Mutations in a minibinder against LYR motif containing 4

The target is LYR motif containing 4 from Hippocampus, possibly a single domain of it.

Target sequence: MMAAPSRAQVISLYKMLLRESYNFPSYNYRTYAVRRVRDAFRVNKDVADPNTVERLVLEGRQSLALIQRQVVVGSMFQAQKTAVE

Starting minibinder, 93 residues: SPEEARDVVKGILIITGLFALWLFGAAPPSPEAVERAKKKIRERLKSPRVAELWEKAVDRVAREAKSPEAARDPWARLKIIDRAFLAVMDALQ

Predicted structure:
């Protein structure tokens, strides 16, 4: 694929990570995930080395997939709790 | 298959329930709670193959929950759960 991610790709990944993190049904994990995403971008905003950027973007995409799966799992668990009386 | 899909969902719900308090910052479930959850998996799932995979997943998460990384990092706890789920899904492909 492309040799190095663009700034637009990094910003798009950040926005997707935030959007998906807000979907956590658990308040504790939603709050923690949003903070973690913001902190990761703040800490890494000045990274210029293309190889380091590429690794961070890969890790971010892996985190995005994890968040998407665990939001679904959390939603299933929440629906079960609501249905059980 | 539809029955295997239902068994996958049942396993997800049992293991998420077992580890829910741990994910929210509490201690990992006791060995007794782990064994009760494995009993539920054996009793409630129809496919012995899927049940065996979920029992192994429970044991894996319980073992990995003892790590220092999991103790200090709620994200590591979530990663441990997610990796166990992926291992079950990969085995069923």
């Amino acid at each position: 694929m492309m040799a190095a991610p663009s700034r637009a790709q990094v910003i798009s990944l950040y926005k997707m990570l935030l959007r998906e993190s807000y979907n956590f049904p658990s308040y504790n994990y939603r709050t923690y995930a949003v903070r973690r995403v913001r902190d990761a971008f703040r800490v890494n905003k000045d990274v210029a080395d293309p190889n380091t950027v590429e690794r961070l973007v890969l890790e971010g995409r892996q985190s995005l997939a994890l968040i998407q799966r665990q939001v679904v799992v959390g939603s299933m668990f929440q629906a079960q709790k609501t249905a059980v009386e | 298959s539809p029955e295997e899909a239902r068994d996958v969902v049942k396993g997800i719900l049992i293991i998420t329930g077992l580890f829910a308090l741990w994910l929210f910052g509490a201690a990992p479930p006791s060995p007794e709670a782990v064994e009760r959850a494995k009993k539920k998996i054996r009793e409630r799932l129809k496919s012995p193959r899927v049940a065996e995979l979920w029992e192994k997943a429970v044991d894996r998460v319980a073992r990995e929950a003892k790590s220092p990384e999991a103790a200090r990092d709620p994200w590591a706890r979530l990663k441990i759960i997610d990796r166990a789920f992926l291992a079950v899904m990969d085995a069923l492909q």

All structures and binding effects described here are computed from modelled interfaces, not measured.

1. With I12L, P74I, I81V and D82Y in place, the target is predicted to be engaged far worse than by the starting design, which remains the incumbent. Originally, I12 in the binder's helix 1 rests against target V73 and M76. In helix 5, P74 meets target Y32 and forms a backbone hydrogen bond to Y29, I81 grazes Q70, and D82 makes a salt bridge to R69 and a hydrogen bond to Q70. Tyrosine cannot supply that charge, but the variant has no reliable pose and the cause cannot be isolated.

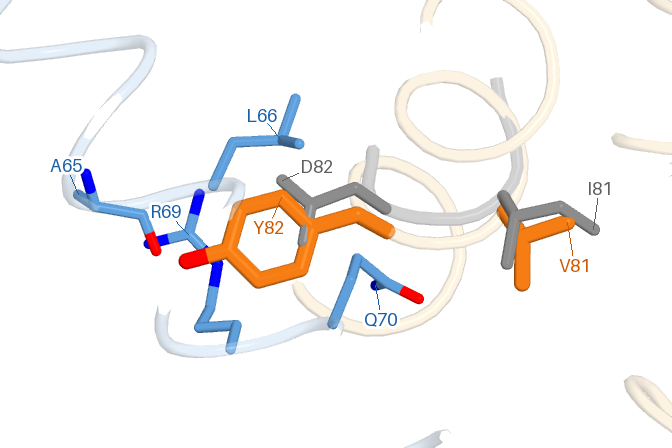
D82Y and I81V, overlaid on the earlier pose, near target L66, R69 and Q70, with old side chains gray, new ones orange and target residues blue. Each close-up shows one of several predicted models, with close polar atoms joined by dashes; only those that persist from model to model count as bonds in the text.

2. As a variant of the incumbent, I81F is predicted to be about equally effective. The ring lies against target Q70, which isoleucine only brushed. The added contact brings no evident gain, and the mutation is not kept.

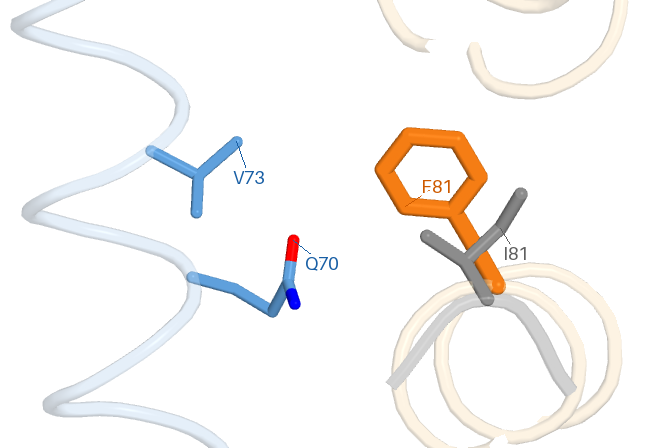
I81F beside target Q70 and V73.

3. L86F sends predicted binding sharply down. The incumbent's leucine, in helix 5, leans on target R69, the partner of binder D82. The variant cannot be placed with confidence; a rigid, larger ring may fit poorly beside that salt bridge.

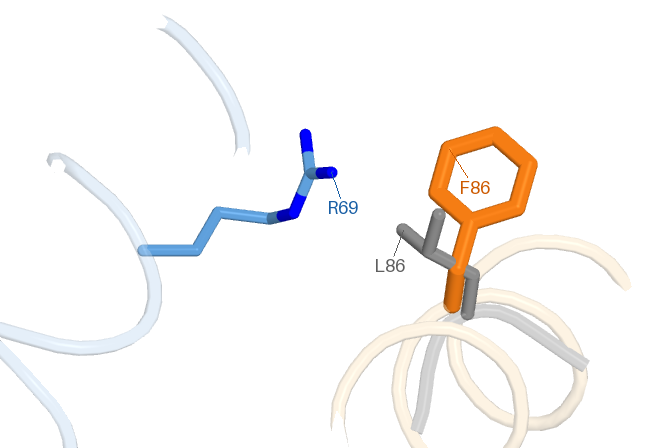
L86F beside target R69.

4. Applied to the incumbent, L13R, L23M, D82E and F85L strongly disfavor modelled binding. Before mutation, binder L13 sits against target M76, F77 and Q80, L23 touches Y29 and hydrogen-bonds to it through the backbone, and F85 meets V73. Arginine brings charge to a largely nonpolar patch, while glutamate lengthens the side chain that pairs with target R69. Either could hurt, but no dependable pose emerges.

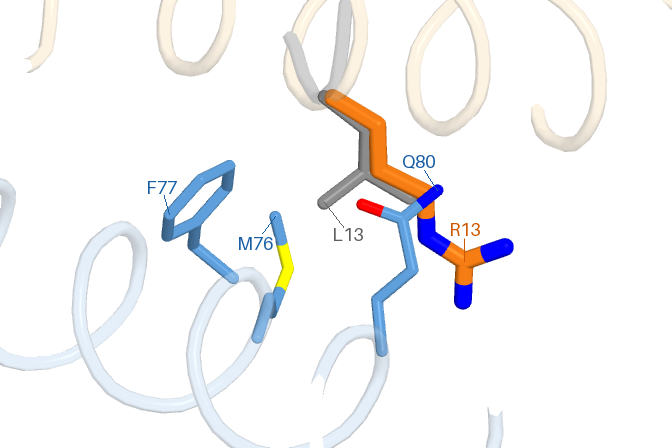
L13R, overlaid on the earlier pose, near target M76, F77 and Q80.

5. The combination I12S, L23Y, D73E and P74H greatly weakens predicted affinity. In the incumbent, the loop residue D73 hydrogen-bonds to target Y32 and forms a salt bridge with R36, while L23 and P74 both engage target Y29. The variant alters all of these and shrinks the nonpolar side chain facing target V73 and M76. Its placement is too uncertain to show which change matters.

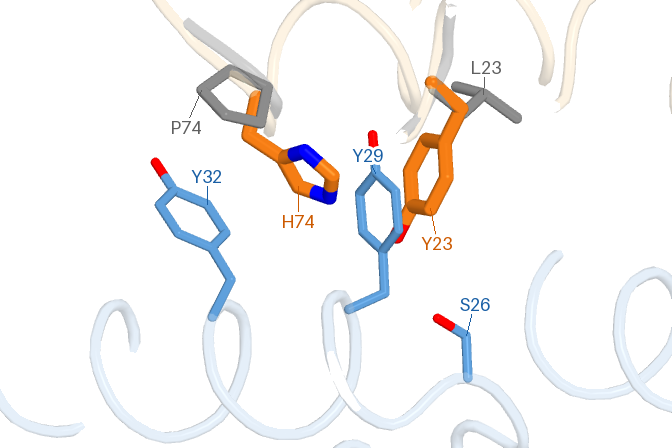
P74H and L23Y, overlaid on the earlier pose, near target S26, Y29 and Y32.

6. With L86G in place, the target is predicted to be engaged worse than by the incumbent. Glycine has no steady contact where leucine met target R69, and binder P74 also loses its packing against Y32. Glycine may loosen the helix too. Together with L86F, this suggests that the position suits a medium-sized aliphatic side chain.

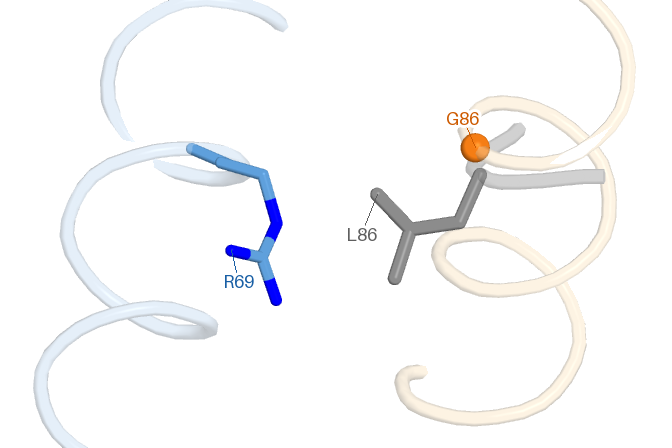
L86G beside target R69.

7. The A91G variant is expected to bind about as well as the incumbent. Neither residue, near the end of helix 5, has a steady target contact, which probably explains why glycine is tolerated here. The incumbent stays.

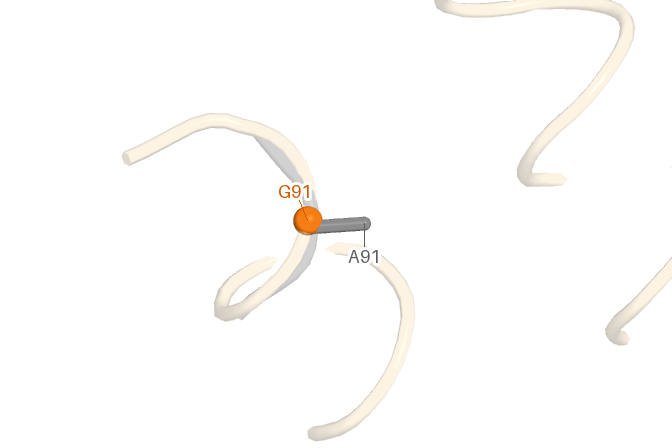
A91G, with no target residue close enough to be drawn.

8. R44K leaves computed binding essentially flat. This exchange in helix 2 preserves the positive charge, and neither side chain holds a contact with the target. It is not carried forward.

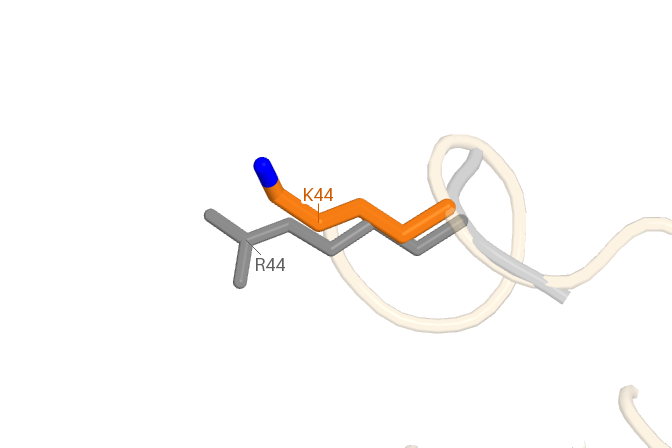
R44K, with no target residue close enough to be drawn.

9. Applied to the incumbent, P74D heavily disfavors predicted binding, and the variant yields no trustworthy pose. Proline, at the start of helix 5, offers a nonpolar ring to target Y32 and restrains the backbone that hydrogen-bonds to Y29. Losing both properties is a plausible cause, and would apply equally to the isoleucine and histidine tried earlier as far as backbone restraint goes.

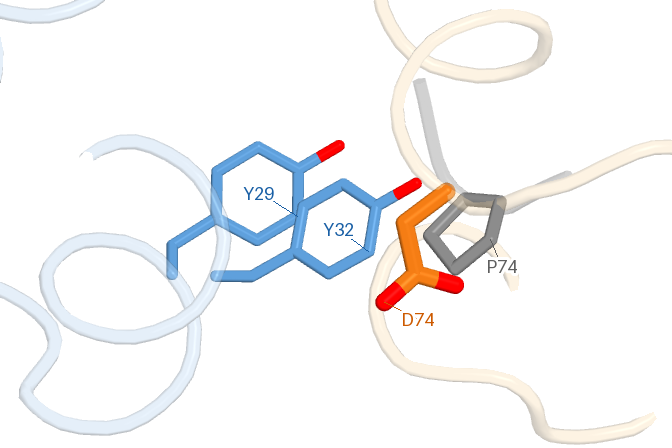
P74D beside target Y29 and Y32.

10. F24E on the binder greatly improves predicted affinity, and this variant becomes the incumbent. The phenylalanine, on helix 1, lay against target S26 and Y29; glutamate instead hydrogen-bonds to S26 and N28. These small polar side chains, where a target loop leads into a helix, appear better served by a carboxylate than by a ring. Elsewhere, binder A20 gains contact with target F77, while binder D73 loses its salt bridge to R36, which thus seems dispensable.

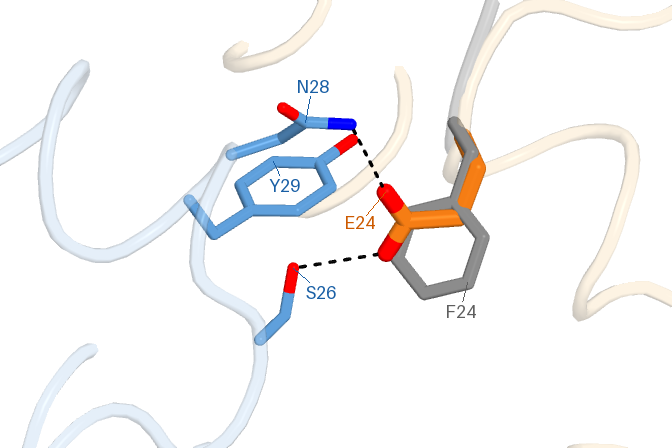
Binder F24E near target S26, N28 and Y29.

11. With I12Q, T16V, R77F and L86H in place, modelled engagement is far worse than the incumbent's. There, binder I12 meets target V73, T16 meets V73 and F77, R77 skims Y29, and L86 meets R69. Glutamine adds polarity against a nonpolar partner, and histidine again puts a ring at 86. Both are suspects, though without a credible pose neither can be singled out.

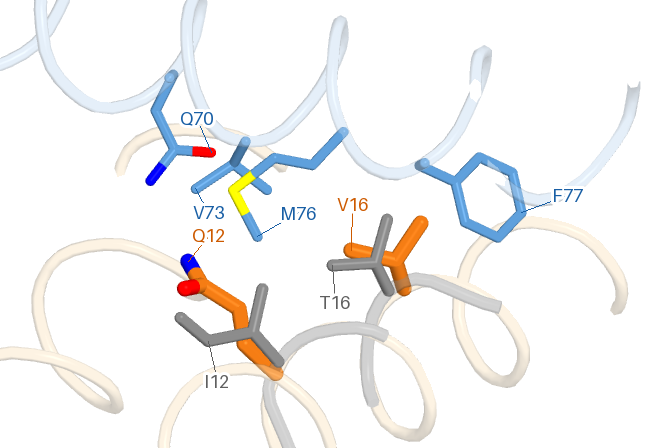
T16V and I12Q, overlaid on the earlier pose, near target Q70, V73, M76 and F77.

12. The variant carrying L13G, A20M, L78H and I81Q is predicted to be a much weaker binder and has no well-defined pose. The incumbent's L78, in helix 5, nestles among target F24, Y29, L66 and Q70, a mostly hydrophobic site where histidine may be too polar. Glycine removes the side chain covering target M76 and F77, methionine could crowd F77, and glutamine replaces a marginal contact with Q70. Their individual effects are unresolved.

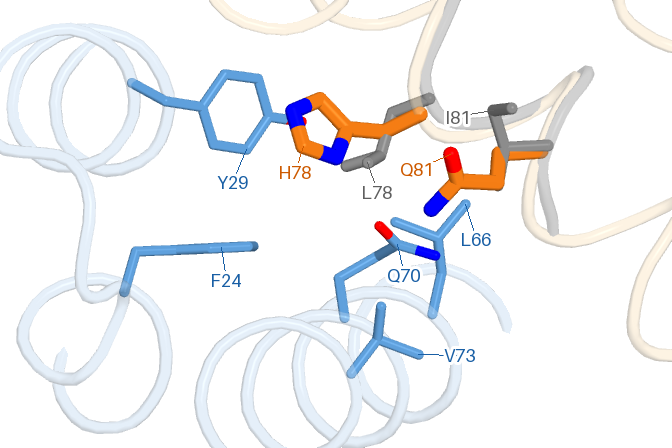
L78H and I81Q near target F24, Y29, L66, Q70 and V73.

13. L23I brings predicted binding down relative to the incumbent. Isoleucine retains both the backbone hydrogen bond to target Y29 and the packing against it, so the contacts do not explain the decline. Branching next to the backbone may suit this helical position less well.

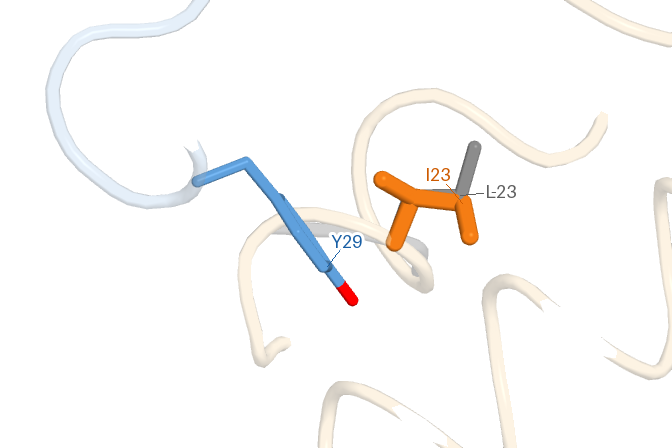
L23I beside target Y29.

14. Applied to the incumbent, V9T, I12Q, E24N and W75F strongly disfavor computed binding. Binder residue 9 still grazes target M76, and residue 12 still meets V73. Asparagine at 24 keeps the hydrogen bond to target S26 but not to N28. Phenylalanine at 75, in helix 5, retains tryptophan's contacts with target Y32, R36, L66 and I67 but misses A33. Binder F85 also leaves target V73, while D73 regains its salt bridge to R36. The shorter side chains at 24 and 75 may reach too little of the target, although neither is tested alone.

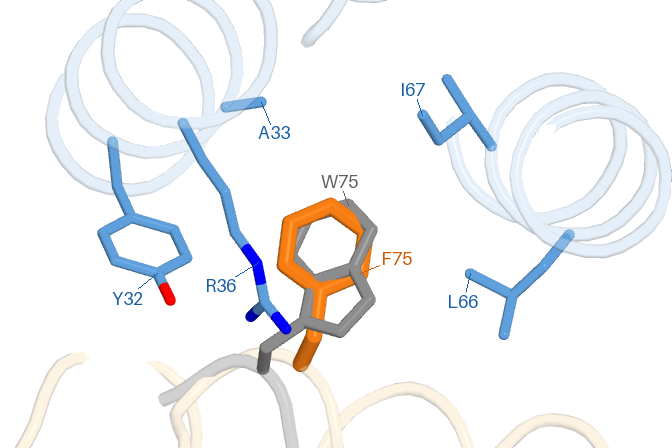
W75F near target Y32, A33, R36, L66 and I67.

15. The combination E24Y, D73E, R77M and L78I greatly weakens predicted affinity. Tyrosine returns a ring to the position where glutamate bonds to target S26 and N28. The other mutations alter the binder's hydrogen bond to Y32, its faint contact with Y29 and the shape of the side chain against target F24 and L66. No convincing pose is available to separate these effects.

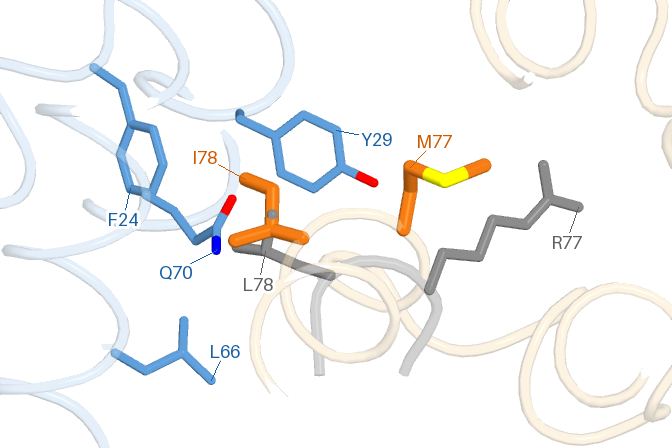
L78I and R77M, overlaid on the earlier pose, near target F24, Y29, L66 and Q70.

16. With A33E, W54M, I81F and M89A in the binder, the target is predicted to be engaged better, and this variant becomes the incumbent. Positions 33, 54 and 89, in helices 2, 3 and 5, have no steady target contact before or after. F81 again settles against target Q70, while binder F85 loses contact with V73. Since I81F alone was neutral in the starting design, the contacts do not account for the gain, and no single mutation earns the credit.

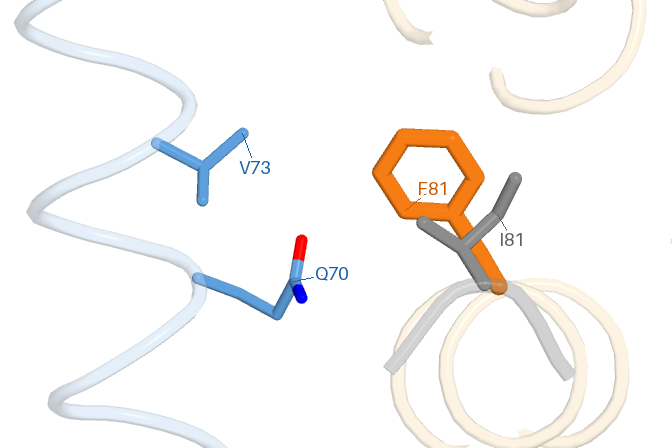
I81F beside target Q70 and V73.

17. The variant with L13Y, T16S, E24K and L78V is expected to bind far more weakly than the incumbent, which is retained. Lysine reverses the charge facing target S26 and N28, and tyrosine adds bulk against M76, F77 and Q80. Serine offers less surface to V73 and F77, as does valine to the site around target F24 and L66. The pose is unreliable, so these explanations remain tentative.

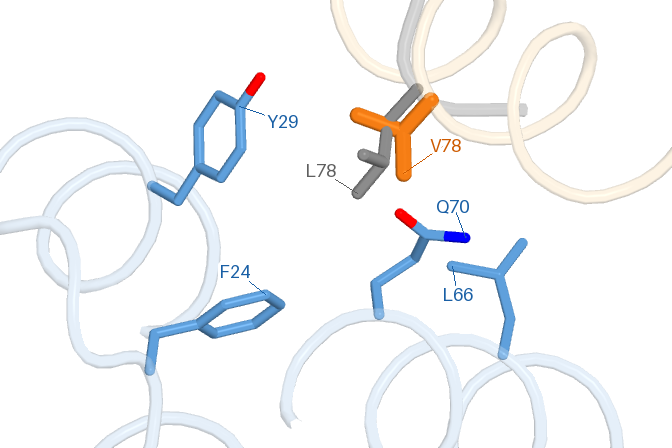
L78V, overlaid on the earlier pose, near target F24, Y29, L66 and Q70.

The best design overall is variant 16, which carries F24E, A33E, W54M, I81F and M89A. It is predicted to bind far better than the starting design, with a confidently modelled interface.

Final sequence: SPEEARDVVKGILIITGLFALWLEGAAPPSPEEVERAKKKIRERLKSPRVAELMEKAVDRVAREAKSPEAARDPWARLKIFDRAFLAVADALQ

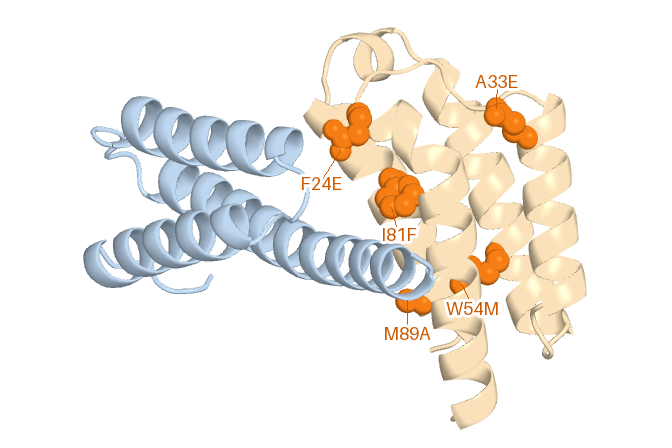
The final complex, with the target pale blue, the binder pale orange and side chains that differ from the start shown as orange spheres.

The predictions favor a largely nonpolar interface with well-placed polar anchors. On helix 1, binder I12, L13, T16 and A20 cover the target patch formed by V73, M76 and F77. On helix 5, W75 spans target Y32, A33, R36, L66 and I67, and L78 sits among F24, Y29, L66 and Q70. Binder D73 bonds to target Y32, and D82 supplies an acid for R69 and Q70. These residues are supported by their modelled contacts and, at most, by combined mutations.

Single mutations give firmer guidance. They favor glutamate at binder position 24, facing target S26 and N28, leucine at 23 and proline at 74 beside Y29, and leucine at 86 against R69. Position 81 accepts isoleucine or phenylalanine. The predictions argue against phenylalanine at 24, isoleucine at 23, aspartate at 74 and either glycine or phenylalanine at 86, and against changing several interface residues at once.